Biochemist: The target is a bacterial four helix bundle protein: MSAKIRTHRDLEVYQKTFDAAMQIFEVSKQFPKEETYSLTDQMRRSSRSVCSNLAEAWRKRRYEGAFISKLSDCEGEAAETQVWLEFAVKCRYMKRDEAAVLYKIYDEVIGTFVGMINHPETRVIRKKITGQQSDSVML

The starting nanobody, numbered sequentially along its chain, is: QLQLVESGGGLVQAGGSMRLSCAASRNFTGYSMGWHRQAPGKQRELVAKIFGLLTIYADSVKGRFTISRDNTKNTVYLQMNSLKVEDTAVYYCAAEPYNGDDAYWGQGTQVTVSS

Predicted complex (target, then binder):
Amino acid sequence: MSAKIRTHRDLEVYQKTFDAAMQIFEVSKQFPKEETYSLTDQMRRSSRSVCSNLAEAWRKRRYEGAFISKLSDCEGEAAETQVWLEFAVKCRYMKRDEAAVLYKIYDEVIGTFVGMINHPETRVIRKKITGQQSDSVML
Amino acid sequence: QLQLVESGGGLVQAGGSMRLSCAASRNFTGYSMGWHRQAPGKQRELVAKIFGLLTIYADSVKGRFTISRDNTKNTVYLQMNSLKVEDTAVYYCAAEPYNGDDAYWGQGTQVTVSS
């Protein structure tokens, strides 16, 4: 039976991006000190921003334009995080196979955000619709 | 220095299960923890690794093996189910720093799967 989605934390895509951001936090602890205010800072910021923008989108979902705009921000921050992963590998701060796992997670997450942007009617707050069979939504 | 001690190996019949343990001498925060194996005459290969909240498995063990950890005991586990004769090897625990510095290796534990 599908879980009800009451807050942004119940979204599978939120859980995936939160876990990915926590992994980026852990991996970046080993980055050189010279990156503290550069790659490390940017990478942590962008990965966390996916999560915060998604929470904001969820709270604004009664307004389709606002919902789509914040999801577009999520998509952008996810793509930016992929760029930072590429740099981390090229600078030899991360192992290629481990970065690839995170990169793929953000690919899947971007696909989910694109789907939500293209079908906002499944997430925008609307009148109860007689005949809807479940609270399940495509993510 | 980080020291790793494997345990739990031995003889098991095909289709059986076995759990390997790898005890670390200290906290392994900042390390990708994993299991590699080497069969006679073959190169050592990655079996599974766990890094933070994420895992990587070799295709040959997906769905049969599970890597896990207990940070309070500084221990990593490999649960091996539906064992096959092809899984026979010496299994090594490895601790690999995220930054790509040299890994620490255990001495290995033999797993023998009989038909």

All structures and binding effects here are inferred by computation, not observed.

The first mutation is N99->S in the nanobody's CDR3, where the asparagine grazes target R92 and Y93. Does it weaken binding?

Structural biologist: No, predicted binding looks unaffected. Serine only brushes target R92, so little seems gained or lost. The starting design remains the incumbent, our best so far.

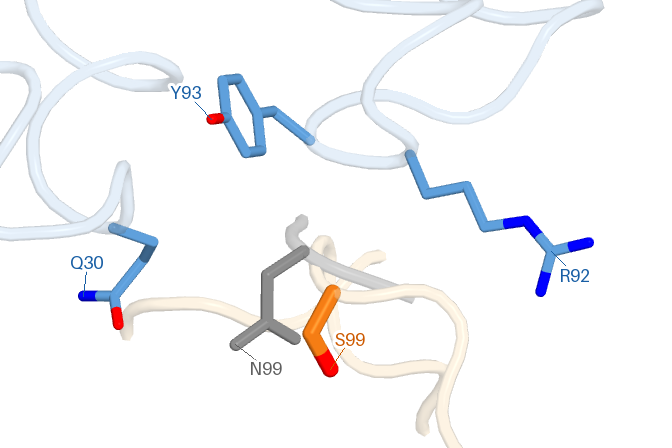
N99->S beside target Q30, R92 and Y93, with the old side chain gray, the new one orange and target residues blue. Throughout, dashed lines are the polar contacts of just the one model drawn; some don't hold up in repeat predictions, and the text doesn't count them.

Biochemist: What is your verdict on G30->S/F51->H? Binder G30 skims target Q30, while F51, in CDR2, rests against target E98 and V101 and makes a backbone hydrogen bond to Q23.

Structural biologist: Neither help nor hindrance in the predictions, so the incumbent stays. Serine still skims Q30, and histidine trades target V101 for V27. Binder L54 gains contact with target E98 and a backbone bond to Q23 but loses L102, so the changes may cancel.

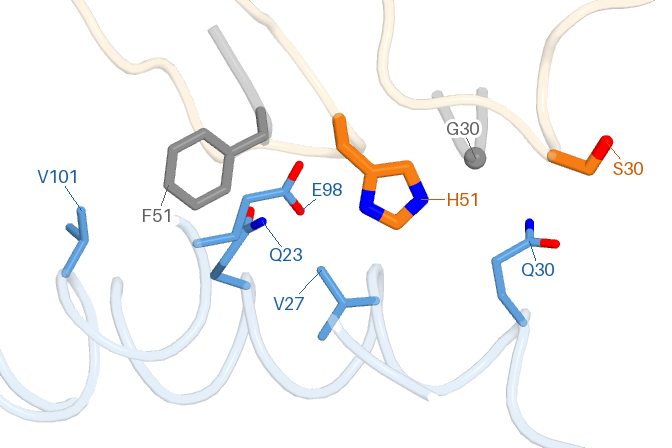
G30->S/F51->H with target Q23, V27, Q30, E98 and V101.

Biochemist: Binder L54, in CDR2, nestles among target Q23, V101, L102 and I105. Is binding better or worse with L54->V?

Structural biologist: Worse, the model predicts, and no reliable pose emerges. Valine is probably too short to fill this largely hydrophobic patch.

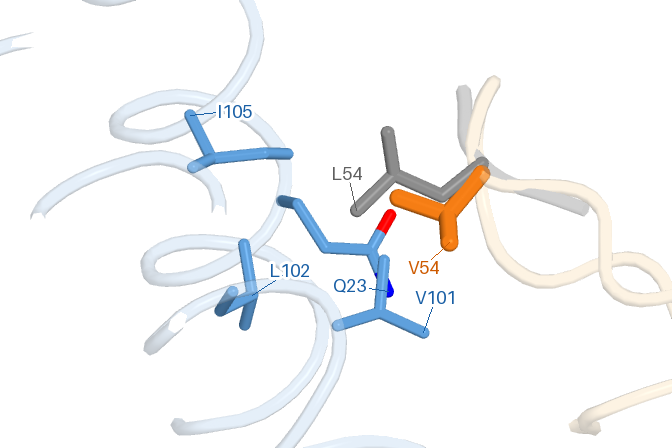
L54->V laid onto the earlier design's pose, with target Q23, V101, L102 and I105.

Biochemist: Nearby, binder I56 lies against target D97, E98 and V101. Does I56->V weaken binding?

Structural biologist: Yes, it is predicted to. The mutant cannot be placed with confidence, but losing a methyl group plausibly loosens the packing.

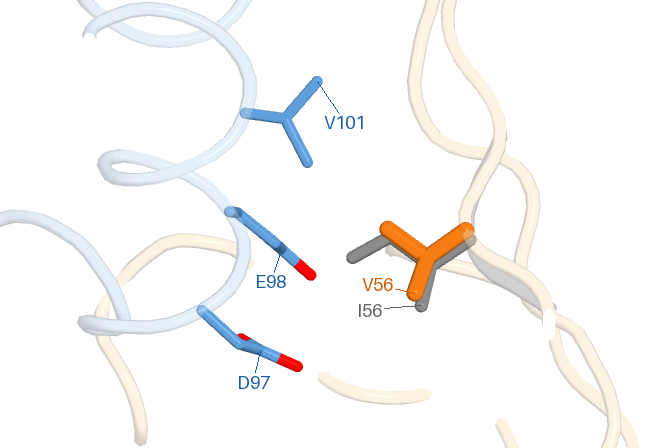
I56->V with target D97, E98 and V101.

Biochemist: Binder T29, in CDR1, has no consistent target contact. Is T29->H a help, a hindrance or neither?

Structural biologist: Neither, really, as computed, and it is not kept. Histidine hydrogen-bonds to target K29, but a peripheral bond may do little more than replace one to water.

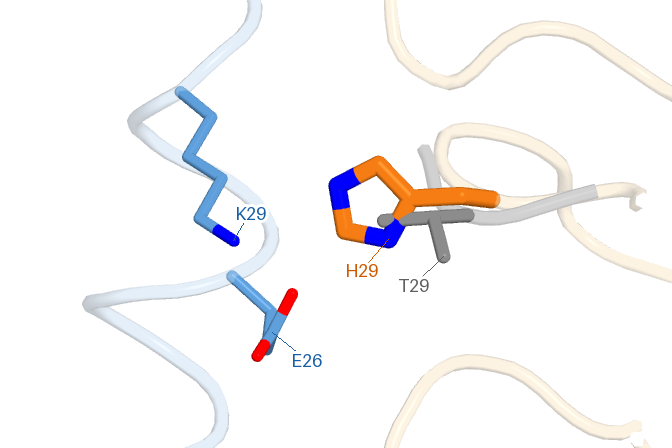
T29->H with target E26 and K29.

Biochemist: In CDR3, Y98 leans on target V27 and Q30, and G100 grazes target K95. Does binding get worse or better with Y98->D/G100->W?

Structural biologist: Far worse, by prediction, with no dependable pose. Losing the aromatic packing could be responsible, as could forcing tryptophan into a glycine's space.

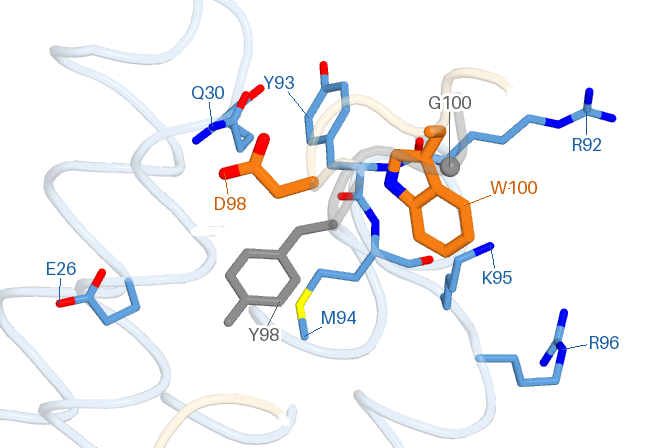
Y98->D/G100->W laid onto the earlier design's pose, with target residues including E26, Q30, Y93 and K95.

Biochemist: In CDR2, G52 brushes target Q23, while L53 contacts target D19 and bonds to Q23 through its backbone. Does G52->D/L53->Y weaken binding?

Structural biologist: Yes, severely in the model, which finds no convincing pose. Aspartate might be repelled by target D19, or tyrosine might crowd the loop.

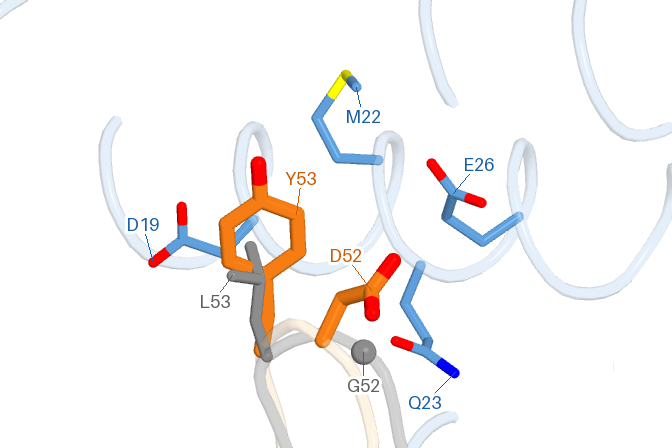
G52->D/L53->Y laid onto the earlier design's pose, with target D19, M22, Q23 and E26.

Biochemist: Back to binder I56, against target D97, E98 and V101. How do you judge I56->L?

Structural biologist: Neither a predicted help nor a hindrance, so isoleucine stays. Leucine loses E98 but holds D97 and V101. Given the valine result, size seems to matter more than branching.

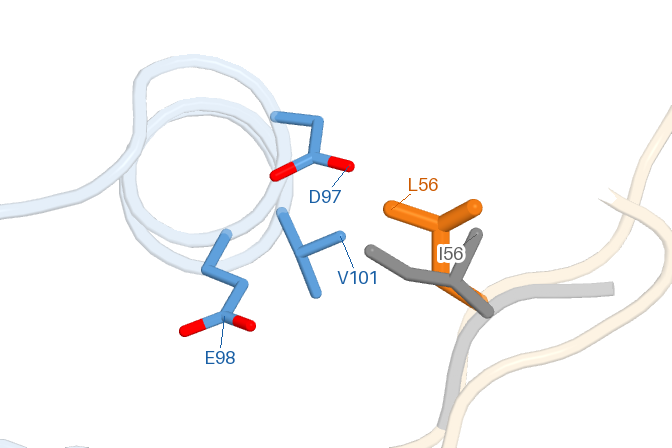
I56->L with target D97, E98 and V101.

Biochemist: Binder N99 only just reaches target R92 and Y93. Is binding worse or better with N99->Y?

Structural biologist: Better, the predictions say, and this becomes the incumbent. The ring lies against target Q30 and Y93, and binder P97 gains a backbone hydrogen bond to target K95. Tyrosine probably covers surface that asparagine and serine leave open.

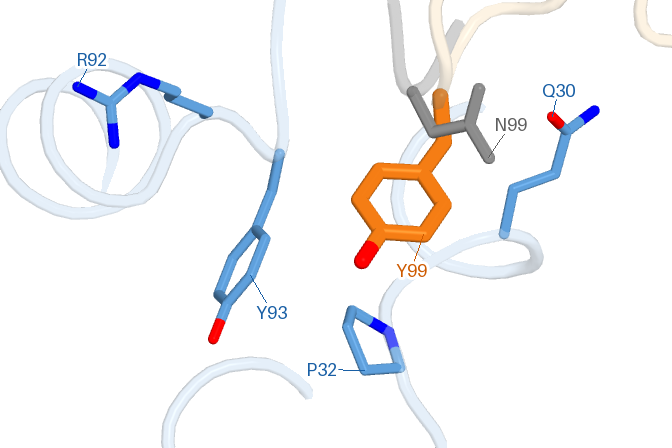
N99->Y with target Q30, P32, R92 and Y93.

Biochemist: Binder L53 now touches target D19, and binder Y98 touches target V27 and Q30. Does L53->Q/Y98->H weaken binding?

Structural biologist: No, modelled binding is about the same, and the incumbent stands. Glutamine keeps the D19 contact. Histidine holds V27 and hydrogen-bonds to target E98 and, through its backbone, Q30, perhaps offsetting the loss of binder P97's bond to target K95.

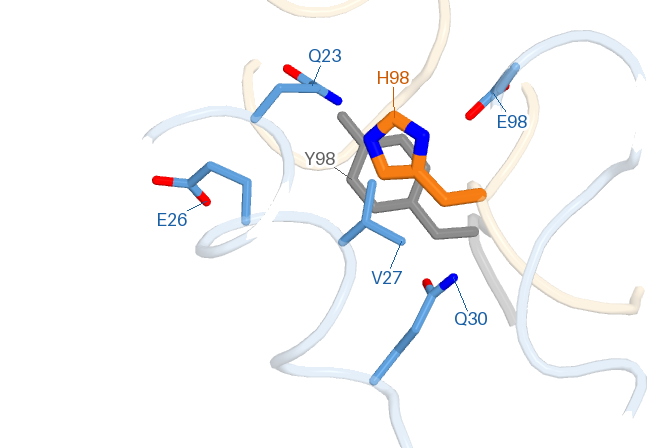
Y98->H with target Q23, E26, V27, Q30 and E98.

Biochemist: What about F51->H alone: help, hindrance or neither? The phenylalanine still meets target E98 and V101, with its backbone bonded to Q23.

Structural biologist: A major predicted hindrance, leaving no trustworthy pose. It was tolerated alongside G30->S, before N99->Y, so the background seems to matter. The contacts do not explain why.

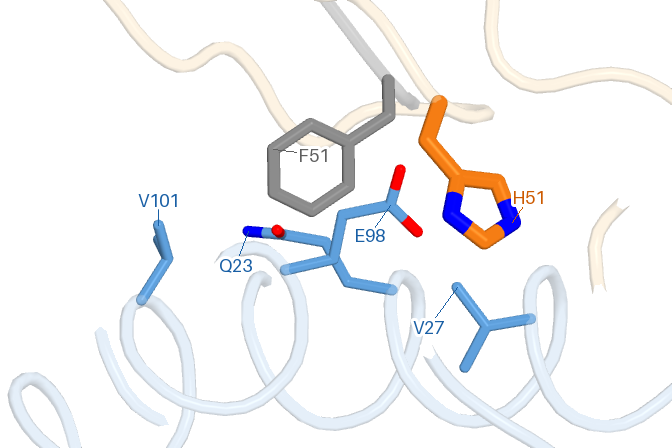
F51->H with target Q23, V27, E98 and V101.

Biochemist: Binder L54 sits among target Q23, V101, L102 and I105. Does L54->Y make binding worse or better?

Structural biologist: Far better, as computed, giving a new incumbent. Tyrosine retains those contacts and adds hydrogen bonds to the backbone of target D19 and A20. Its ring probably fills the patch that valine could not, while its hydroxyl anchors it to the helix.

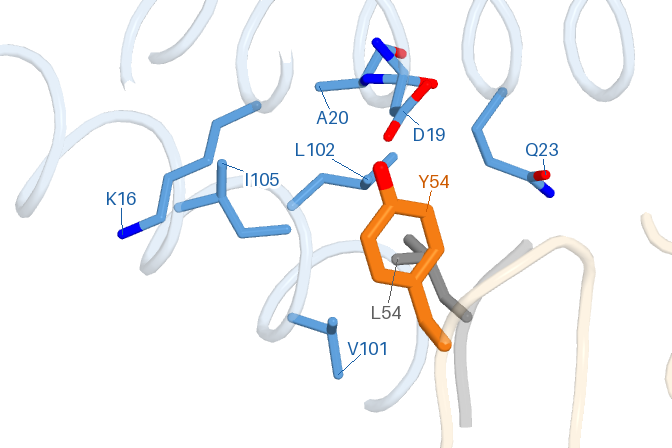
L54->Y with target K16, D19, A20, Q23, V101, L102 and I105.

Biochemist: Binder G52 skims target Q23. Binder Y98 now covers target E26, V27 and Q30, with backbone bonds to Q30 and K95. Does G52->Y/Y98->L weaken binding?

Structural biologist: Yes, the predicted loss is large. The new tyrosine reaches target D19, M22 and Q23, but leucine keeps only E26 and V27. Binder G30 loses a backbone bond to target Q30, and binder Y99 leaves target R92. Binder E96 settles against target K95, near the like-charged E98. Lost bonds and repulsion may outweigh the new packing, though neither mutation can be singled out.

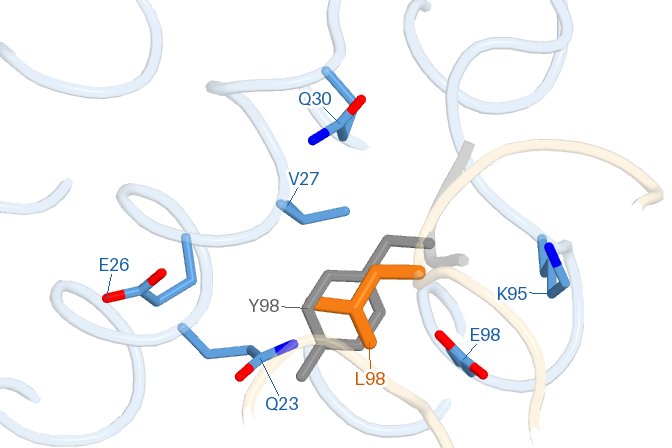
Y98->L with target Q23, E26, V27, Q30, K95 and E98.

Biochemist: In CDR1, S32 hydrogen-bonds to target E98. Your verdict on S32->N?

Structural biologist: A large hindrance, in the model. That bond survives, but those from binder G30 to target Q30 and binder Y54 to target D19 go. Binder F51 shifts from target V101 to Q23 and L102, and binder E96 nears target E98. The larger side chain seems to nudge the interface out of register.

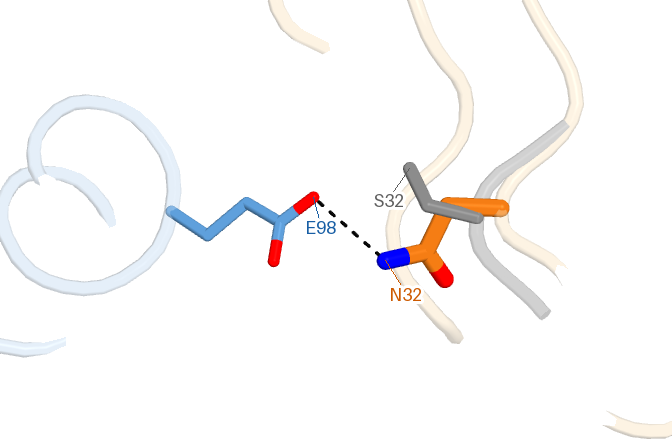
S32->N with target E98.

Biochemist: In the incumbent's CDR3, E96 has no stable contact, while Y99 touches target Q30, P32, R92 and Y93, with a backbone bond to Q30. Is binding worse or better with E96->S/Y99->S?

Structural biologist: Better, by prediction, and both are carried forward. S96 hydrogen-bonds to target K95. S99 keeps the Q30 interactions and bonds to the backbone of target Y93. Removing a negative charge near target E98 may help, especially as serine at 99 was neutral earlier, but no mutant isolates that effect.

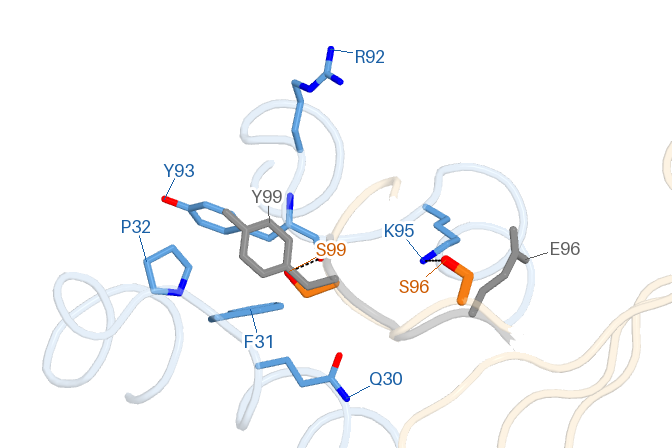
E96->S/Y99->S with target Q30, F31, P32, R92, Y93 and K95.

Biochemist: Binder P97, also in CDR3, makes a backbone hydrogen bond to target K95. Does P97->Y weaken binding?

Structural biologist: Yes, it is expected to. Tyrosine keeps that bond and touches target Q30, but binder S99 now merely rests against target Y93, its hydrogen bond gone. Proline's rigidity may hold the loop in shape.

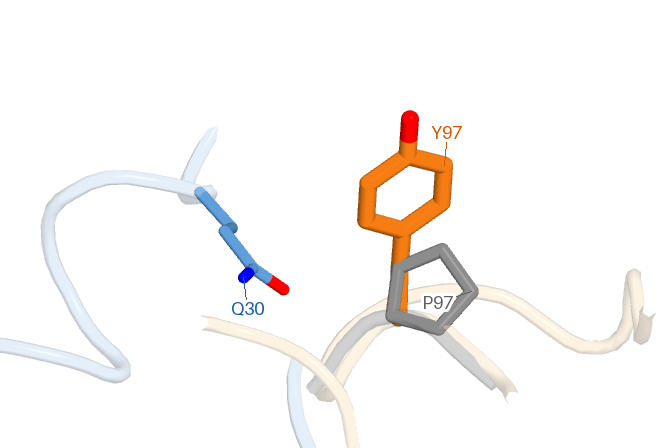
P97->Y with target Q30.

Biochemist: Which design comes out best overall?

Structural biologist: The one carrying L54->Y/E96->S/N99->S, predicted to bind far better than the start, with a confidently modelled interface: QLQLVESGGGLVQAGGSMRLSCAASRNFTGYSMGWHRQAPGKQRELVAKIFGLYTIYADSVKGRFTISRDNTKNTVYLQMNSLKVEDTAVYYCAASPYSGDDAYWGQGTQVTVSS

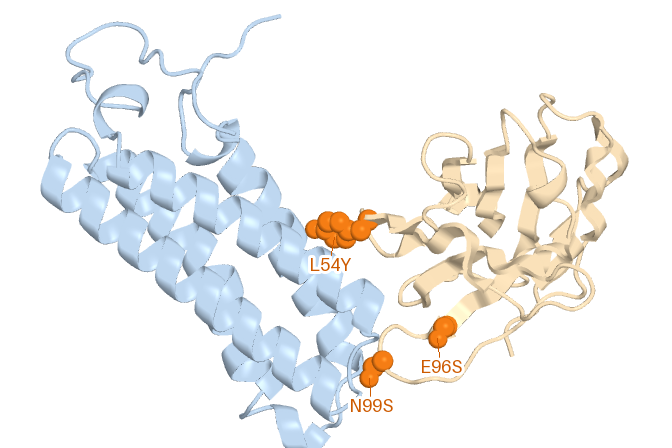
The final complex, with the target pale blue, the binder pale orange and side chains that differ from the start as orange spheres.

Biochemist: So what does this target want from a binder?

Structural biologist: The predictions favor substantial CDR2 side chains over the hydrophobic patch around target V101: phenylalanine at binder 51, isoleucine or leucine at 56, and above all tyrosine at 54, which combines packing with hydrogen bonds. The target's acidic D97 and E98 pair with binder K49, while a small serine at binder 32 bonds to E98. In CDR3, they favor proline at 97, an aromatic ring at 98, and serines together at 96 and 99, in a loop that hydrogen-bonds to target Q30, Y93 and K95.

They argue against valine at binder 54 or 56, asparagine at 32, tyrosine at 97 and probably negative charge near target E98. Histidine at 51 is risky. Replacing binder G52 or G100 also fares badly, though each appears only alongside another mutation.